Engineer: How does an antibody grip a site that pairs greasy helical side chains with charged strands? The target is a nuclease from Alphaproteobacteria, possibly just one domain of it.

Target: MIALTLIVCLNAAPANCQSENVAFDGSIMQCAMFGQAAAIQHLQGRPKWHLKRYRCDTRRLTDA

Starting Fv: VH: QVQLVQSGAEVKKPGSSVKVSCKASGGTFKRYYDSWVRQAPGQGLEWMGGIVPFYGMTNYAQKFQGRVTITADESTSTAYMELSSLRSEDTAVYYCARYIVGKDTLRVIWGQGTMVTVSS VL: DIQMTQSPSTLSASVGDRVTITCRASRDVYFGLAWYQQKPGKAPKLLIYLASSLASGVPSRFSGSGSGTEFTLTISSLQPDDFATYYCQQFGGSGTFTFGGGTKVEIK

Backbone model:
């Protein structure tokens, strides 16, 4: 599993953002290429929010 | 085994539009990304945009936003790139490229290129 | 769009030389970087993906390194077949896949 980190923001208040971690079932290359689509699926029940960006990042697991 | 065959060369006048096709044969893949890249004579590679057909999602380079439309027809295994309001600077070879993304592998299949010449 | 700055734009080298090409991203692209080789009149050929993974059929004299914003392609011992133009391409999670400006490797 790859950690797919999302930055999501409110449509009505675009400066109000939060970071969310989603498990991505695939390789880091698959996450890099398809992570945007996976993020949009994650947000389907949350129409007040939009995706600002995503990151496929395993580097955080190795930081002390 | 997978091949991308592009439509033939075109000569266009300034202000017109061009639509280049890219037909895939020799395999089926669920998770792939089709990209459009151009190269003007003597210049580098320039990414124009791409499409994830499984999700129907497109992204465009900011430079081409508003002039480029990328679509896919799953029934004919064909992708299209349409560039409008053509100028002489749009003279280039236009490539389609398919990124086939495996678990730990990447394959990039390129079309043969389509020369588009914009002249009066 | 993430901008990719590639250096040098041109280099002259002899067969047997060690060649190093750099690519810098305008923001963190993590490991989402590929390298391509292109010869005149031909479509590009994938060399390296995920910064350091060698593509199938590519000679082991090619290697890639780096992460985040700085990346290198190294040819350990330049061969006659390696005189070409090299491009980096980023996949850094913005949904765009921009190329660097290219590095032409010429015979000295």
């Amino acid at each position: 599993m790859i950690a797919l980190t999302l930055i999501v923001c409110l449509n009505a208040a675009p400066a109000n953002c939060q970071s969310e971690n989603v498990a991505f079932d695939g390789s880091i290359m698959q996450c890099a290429m398809f992570g945007q689509a996976a993020a949009i699926q994650h947000l389907q029940g949350r129409p007040k929010w939009h995706l600002k960006r995503y990151r496929c990042d395993t580097r955080r697991l190795t930081d002390a | 085994q997978v091949q991308l065959v592009q439509s033939g060369a075109e000569v266009k006048k300034p202000g017109s539009s061009v639509k280049v096709s890219c037909k895939a044969s020799g395999g089926t893949f669920k998770r792939y990304y089709d990209s459009w890249v151009r190269q003007a004579p003597g210049q580098g590679l320039e990414w124009m945009g791409g499409i994830v057909p499984f999700y129907g999602m497109t992204n465009y380079a900011q430079k081409f936003q508003g002039r480029v439309t990328i679509t896919a027809d799953e029934s004919t295994s064909t992708a299209y790139m349409e560039l409008s309001s053509l100028r002489s600077e749009d003279t280039a070879v236009y490539y389609c490229a398919r990124y086939i993304v495996g678990k730990d592998t990447l394959r990039v299949i390129w079309g043969q290129g389509t020369m588009v010449t914009v002249s009066s | 769009d993430i901008q990719m700055t590639q250096s040098p734009s041109t280099l002259s080298a002899s067969v047997g030389d060690r060649v190093t090409i750099t690519c810098r991203a305008s923001r963190d692209v993590y490991f989402g970087l590929a390298w391509y080789q292109q010869k005149p009149g031909k479509a590009p050929k994938l060399l390296i993906y995920l910064a350091s993974s060698l593509a199938s059929g590519v000679p082991s004299r090619f290697s890639g390194s780096g992460s985040g914003t700085e990346f290198t392609l190294t040819i350990s011992s330049l061969q006659p077949d390696d005189f070409a133009t090299y491009y980096c391409q980023q996949f850094g999670g913005s949904g765009t896949f921009t190329f660097g400006g290219g590095t032409k490797v010429e015979i000295k």

Analyst: It has to cover methionines and a phenylalanine while accommodating nearby arginines and an aspartate. Structures and binding effects here are model predictions, and experiments might disagree. Numbering runs sequentially along each chain. Each design is compared with the template, the best so far.

Engineer: Light-chain Phe91 rests against target Met29 and Met33. What does p.Phe91Val do?

Analyst: Predicted binding is about the same, so the template stays. Valine keeps only the Met29 contact, suggesting that the ring's longer reach is dispensable here.

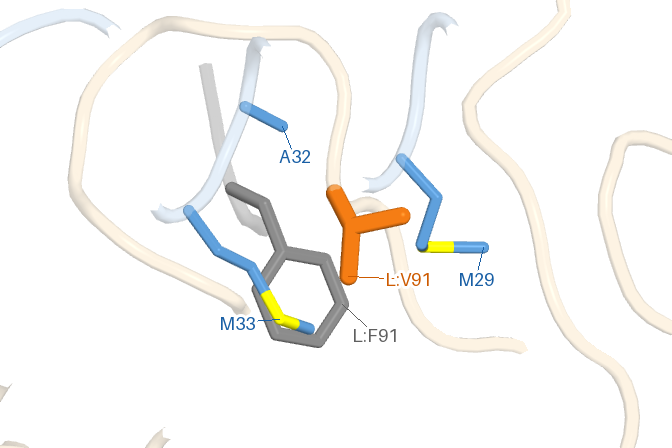
Light-chain p.Phe91Val beside target Met29, Ala32 and Met33, with the old side chain gray, the new one orange and the target blue. Throughout, dashed lines are the polar contacts of just the one model drawn; only those that persist from model to model count as bonds in the text.

Engineer: And light-chain p.Tyr30Arg + p.Gly93Tyr? Tyr30 lies against target Asp57 and Thr58, while Gly93 grazes target Tyr54.

Analyst: The modelled interaction holds level, and neither is kept. Arg30 forms a salt bridge with target Asp57 but sits near target Arg55, so attraction and repulsion may cancel. Tyr93 leans on target Arg53.

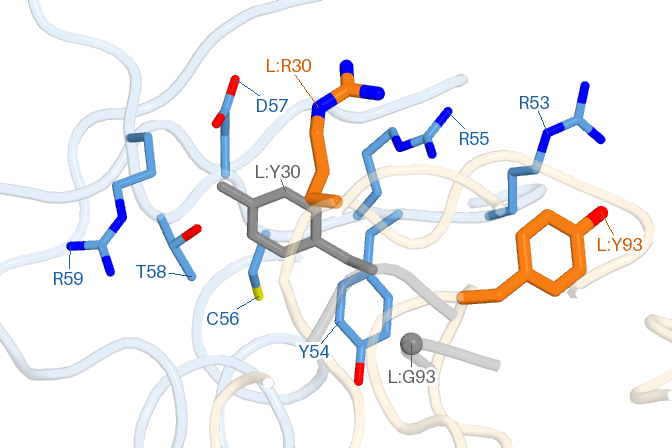
Light-chain p.Tyr30Arg + p.Gly93Tyr with target residues Arg53 through Arg59.

Engineer: What about heavy-chain p.Tyr33Phe + p.Tyr55Phe + p.Leu106Asp with light-chain p.Gly93Arg? On the target, Tyr33 touches Met33, Tyr55 touches Ala37 and Gln41, Leu106 touches Met29, and Gly93 brushes Tyr54.

Analyst: It underperforms badly in silico and is dropped. No reliable binding arrangement emerges, so new contacts are unknown. Putting aspartate against target Met29 could be costly, but no change is isolated.

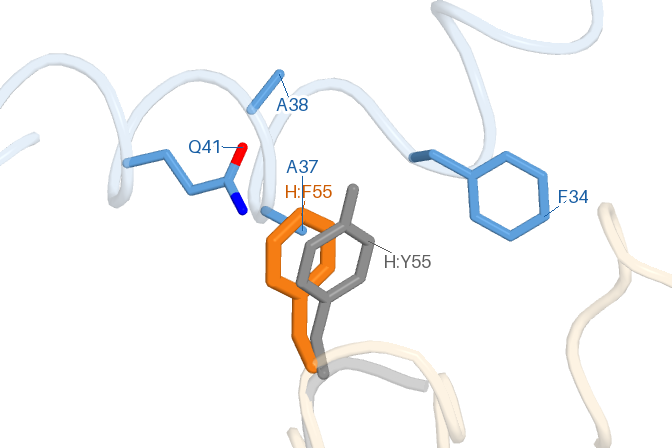
Heavy-chain p.Tyr55Phe, laid onto the earlier design's pose, near target Phe34, Ala37, Ala38 and Gln41.

Engineer: Take heavy-chain p.Tyr33Arg + p.Met57Phe with light-chain p.Val29Ile + p.Phe91Leu. Tyr33 meets target Met33, Met57 covers target Gln36 and Ala37, Val29 has no steady partner, and Phe91 spans target Met29 and Met33.

Analyst: The set is computed to be roughly neutral, leaving the template in place. Arg33 hydrogen-bonds to the target Met33 backbone and Phe57 adds target Ile40. Ile29 still has no steady contact, Leu91 loses target Met29, and heavy-chain Val101 loses its backbone bond to target Gln30. Gains and losses may balance.

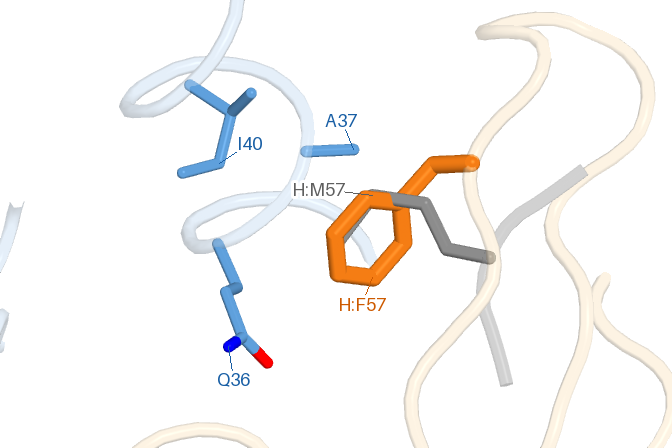
Heavy-chain p.Met57Phe with target Gln36, Ala37 and Ile40.

Engineer: Light-chain Leu50 sits on target Ile28 and Met29. How does p.Leu50Tyr fare?

Analyst: It is predicted to bind about as tightly and is not adopted. The ring touches the same residues, apparently adding little to what leucine offers.

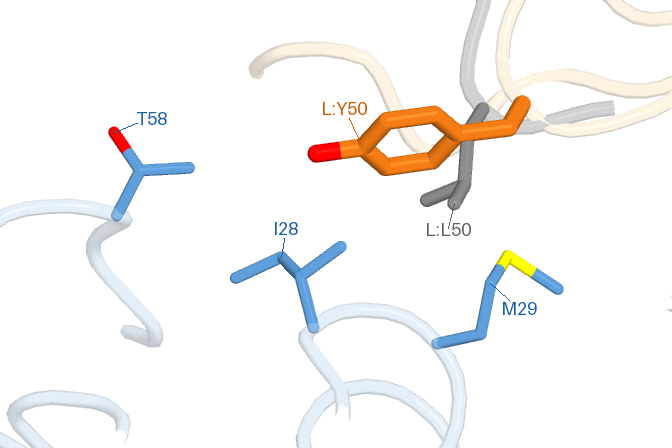
Light-chain p.Leu50Tyr near target Ile28, Met29 and Thr58.

Engineer: And light-chain p.Leu50Met + p.Gly95Phe? Besides that leucine, this replaces a glycine that skims target Gln36 and Tyr54.

Analyst: In silico it ties with the template, which stays. Met50 keeps the leucine's partners, while Phe95 spreads over target Gln36 and Leu51 through Tyr54. The contacts don't explain why that extra coverage brings no gain.

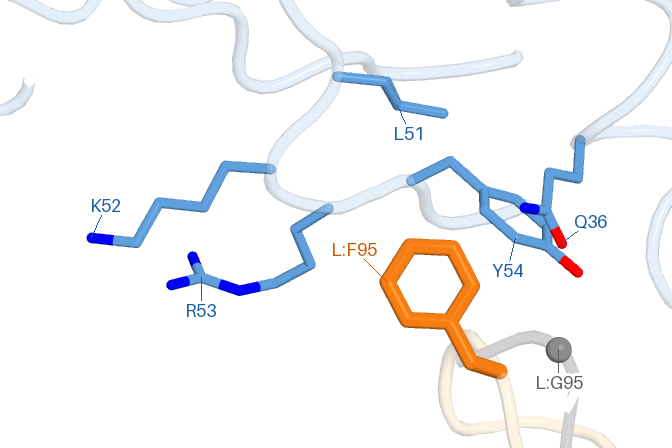
Light-chain p.Gly95Phe with target Gln36 and Leu51 through Tyr54.

Engineer: What does light-chain p.Tyr30His do, where tyrosine touches target Asp57 and Thr58?

Analyst: The modelled interaction barely moves, so tyrosine remains. Histidine keeps both contacts, suggesting either ring serves, although heavy-chain Val101 and Lys103 lose their backbone bonds to target Gln30 and Ser27.

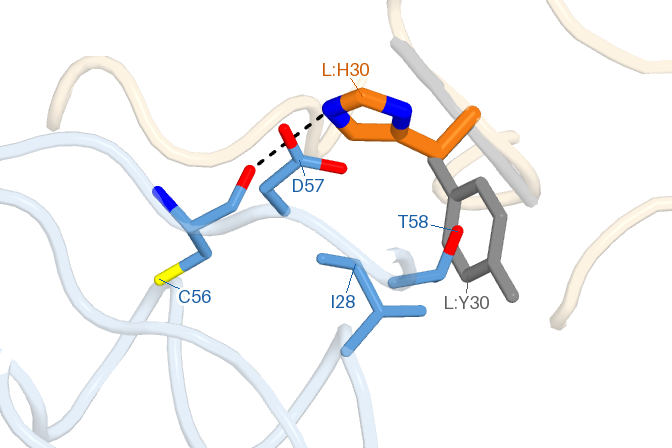
Light-chain p.Tyr30His, with the old binder laid onto the new pose, near target Ile28, Cys56, Asp57 and Thr58.

Engineer: Consider heavy-chain p.Tyr32Arg with light-chain p.Leu50Ile. Tyr32 hardly reaches target Phe34, and Leu50 contacts target Ile28 and Met29.

Analyst: Predicted binding is essentially unchanged, and neither carries forward. Arg32 stays peripheral and Ile50 keeps the same partners. Light-chain position 50 seems to accept varied hydrophobic shapes.

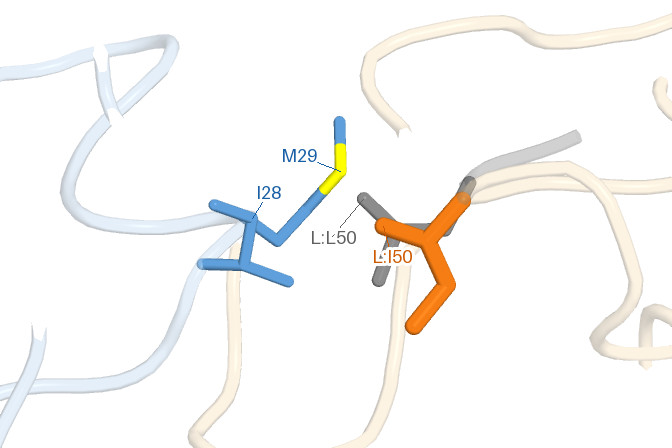
Light-chain p.Leu50Ile beside target Ile28 and Met29.

Engineer: What about heavy-chain p.Tyr33Arg alone, replacing the ring against target Met33?

Analyst: It outperforms the template in silico and takes its place. Arginine both lies against target Met33 and hydrogen-bonds to its backbone, probably pairing a greasy stem with a polar tip. Heavy-chain Leu106 also gains target Met33, and light-chain Phe91 gains target Ala32, though heavy-chain Val101 loses its bond to target Gln30. In the earlier combination, Arg33 makes only the hydrogen bond, and the accompanying changes may mask its benefit.

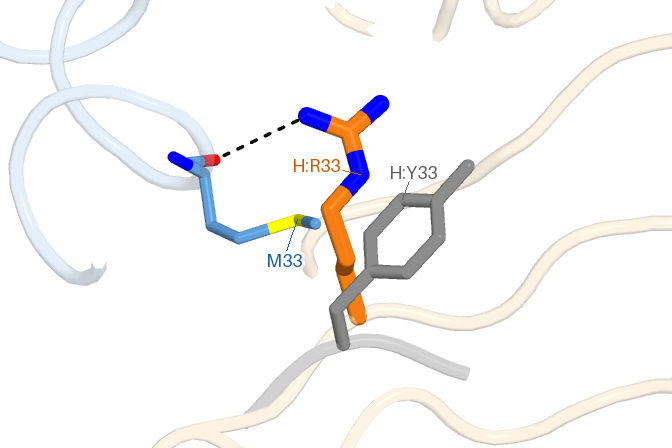
Heavy-chain p.Tyr33Arg at target Met33.

Engineer: Heavy-chain Asp104 only brushes target Ser27 and Met29. What happens with p.Asp104Met?

Analyst: The modelled interaction gets weaker, so aspartate stays. Methionine finds no steady contact. A short polar side chain may suit this loop better than a long greasy one.

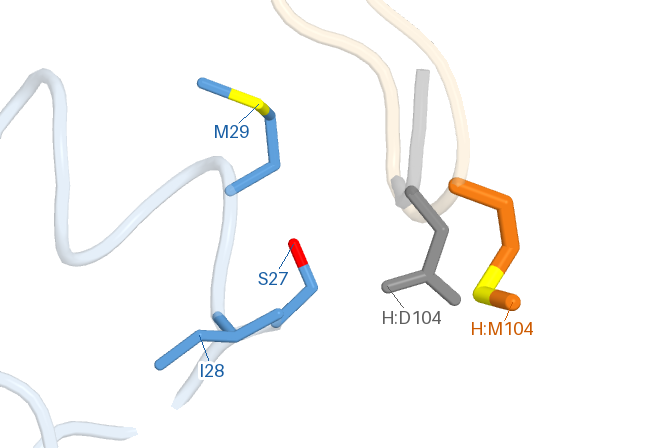
Heavy-chain p.Asp104Met near target Ser27, Ile28 and Met29.

Engineer: And heavy-chain p.Lys103Arg with light-chain p.Arg27Lys + p.Gly93Lys + p.Gly95Asn? Lys103 and Gly93 hydrogen-bond through their backbones to target Ser27 and Tyr54, respectively. Arg27 is near like-charged target Arg53, and Gly95 grazes target Gln36 and Tyr54.

Analyst: This design is predicted to bind more weakly and is set aside. Arg103 keeps its bond and adds target Gly26, while Asn95 hydrogen-bonds to target Gln36 and Tyr54. Neither new lysine has a steady partner. Losing the Gly93 bond may contribute, but these changes cannot be separated.

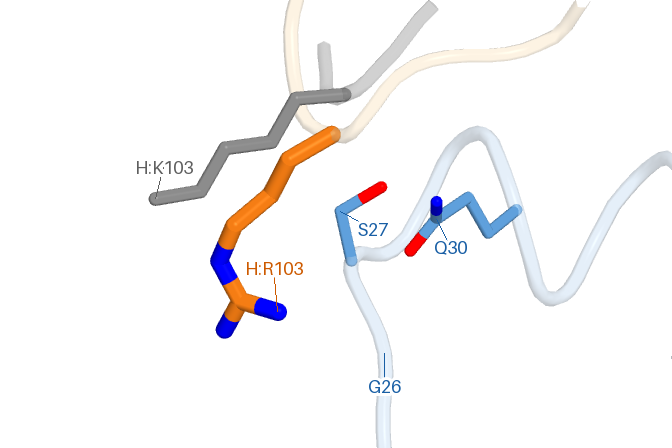
Heavy-chain p.Lys103Arg with target Gly26, Ser27 and Gln30.

Engineer: How about heavy-chain p.Arg33Phe with light-chain p.Arg27Tyr + p.Tyr30Ile + p.Leu50Lys? Arg33 holds target Met33, Arg27 neighbors target Arg53, Tyr30 now rests on target Arg55 and Cys56, and Leu50 on target Met29.

Analyst: The combination is computed to be strongly unfavorable, and the template stands. Phe33 touches target Met33 without the hydrogen bond. Tyr27 makes no steady contact, Ile30 scarcely reaches target Asp57, and Lys50 brings charge beside target Met29. Several of these could share the blame.

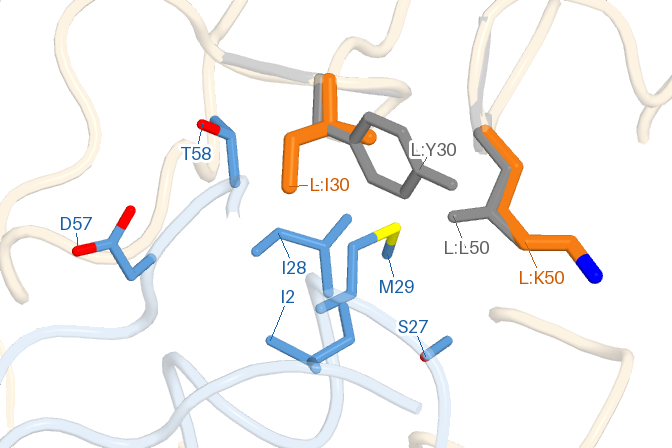
Light-chain p.Tyr30Ile + p.Leu50Lys, with the old binder laid onto the new pose, near target Ser27 through Met29, Asp57 and Thr58.

Engineer: Take heavy-chain p.Val52Leu + p.Lys103Gly + p.Asp104Asn with light-chain p.Gly32Leu. Val52 touches target Phe34, Lys103 bonds to target Ser27, Asp104 skims target Ser27 and Met29, and Gly32 has no steady partner.

Analyst: The modelled interaction gets stronger, and all four enter the template. Leu52 stays on target Phe34, Gly103 keeps the backbone bond without a side chain, and Asn104 brushes target Ser27 and Ile28. Leu32 reaches target Ile28 and Ala32, and light-chain Phe31 gains target Ile28. Light-chain Arg27 no longer crowds target Arg53, though light-chain Gly93 loses its bond. Fuller hydrophobic coverage is a plausible reason, but credit belongs to the group.

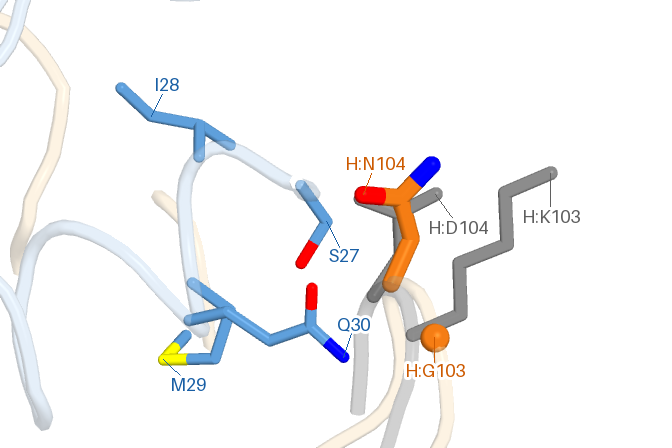
Heavy-chain p.Lys103Gly + p.Asp104Asn with target Ser27 through Gln30.

Engineer: What of light-chain p.Tyr30Leu + p.Gly93Tyr? Tyr30 now touches target Asp57 and Thr58, hydrogen-bonding to the latter, and Gly93 has no steady contact.

Analyst: This pair is predicted to bind more tightly, making a new template. Leu30 bridges target Ile28 and Asp57, while Tyr93 lies on target Arg53. Light-chain Ser94 gains a backbone bond with target Tyr54, and heavy-chain Asn59 and Asn104 bond to target Gln36 and the Met29 backbone, respectively. The loops may be seated better. Tyr93 also appears in an earlier tie, so its value may depend on its neighbors.

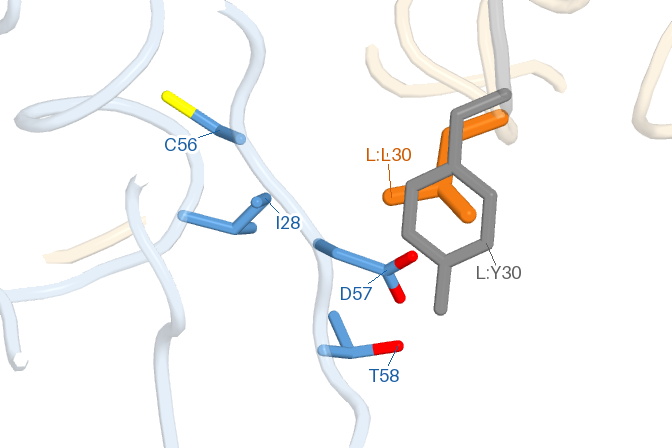
Light-chain p.Tyr30Leu near target Ile28, Cys56, Asp57 and Thr58.

Engineer: And heavy-chain p.Arg33Ile + p.Thr58Ser? Arg33 touches target Met33 and bonds to its backbone, while Thr58 just grazes target Gln36.

Analyst: It underperforms by a wide margin in silico and is not kept. Ser58 remains marginal, and Ile33 touches target Met33 but cannot supply the side-chain hydrogen bond. That loss is the likelier cause, though it is not isolated.

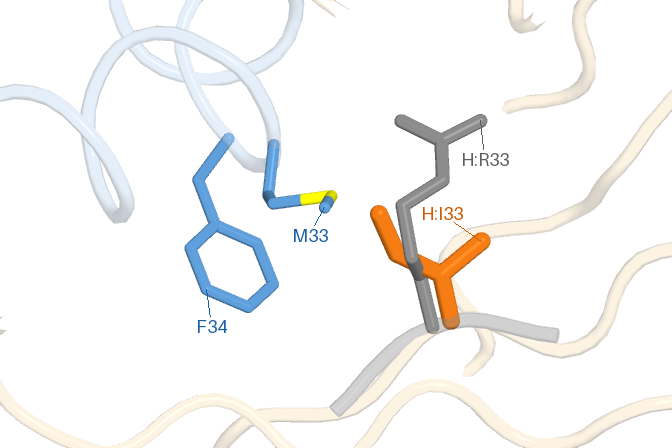
Heavy-chain p.Arg33Ile beside target Met33 and Phe34.

Engineer: Which design comes out best overall?

Analyst: The one carrying heavy-chain p.Tyr33Arg + p.Val52Leu + p.Lys103Gly + p.Asp104Asn and light-chain p.Tyr30Leu + p.Gly32Leu + p.Gly93Tyr. It is predicted to bind far more tightly than the start, with a confidently modelled interface.

Final Fv: VH: QVQLVQSGAEVKKPGSSVKVSCKASGGTFKRYRDSWVRQAPGQGLEWMGGILPFYGMTNYAQKFQGRVTITADESTSTAYMELSSLRSEDTAVYYCARYIVGGNTLRVIWGQGTMVTVSS VL: DIQMTQSPSTLSASVGDRVTITCRASRDVLFLLAWYQQKPGKAPKLLIYLASSLASGVPSRFSGSGSGTEFTLTISSLQPDDFATYYCQQFGYSGTFTFGGGTKVEIK

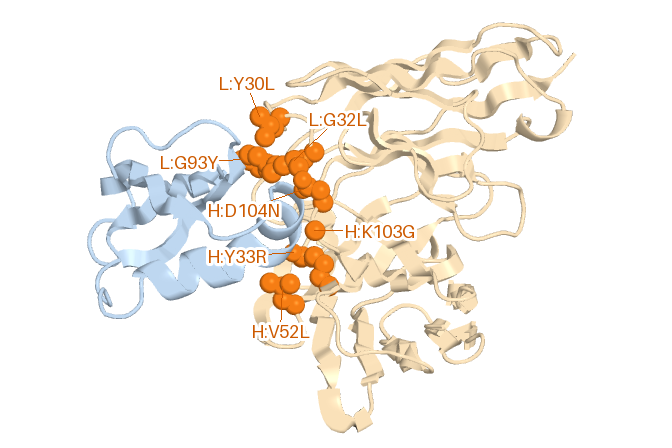
The final complex, with the target pale blue, the binder pale orange and side chains that differ from the start as orange spheres.

Engineer: So what does this target want from a binder?

Analyst: The predictions favor hydrophobic cover over its helical surface. Heavy-chain Tyr99, Val101 and Leu106 and light-chain Phe91 and Phe97 surround target Met29 and Met33. Heavy-chain Leu52 meets target Phe34, and light-chain Leu30, Phe31 and Leu32 cover target Ile28 and Ala32. The clearest single preference is heavy-chain Arg33, which combines packing with a hydrogen bond to the target backbone.

Around that core, they favor heavy-chain Gly103 and Asn104 bonding near target Ser27, and heavy-chain Asn59 at target Gln36. Along the strands, light-chain Tyr93 lies on target Arg53, light-chain Ser94 bonds to target Tyr54, and light-chain Asp28 pairs with target Arg55.

They disfavor methionine at heavy-chain 104. Less certainly, since the evidence comes from combinations, they disfavor purely nonpolar residues at heavy-chain 33 and charges against target Met29. Swapping hydrophobes at light-chain 50 or 91, or adding bulk at light-chain 95, brings no predicted gain in these designs.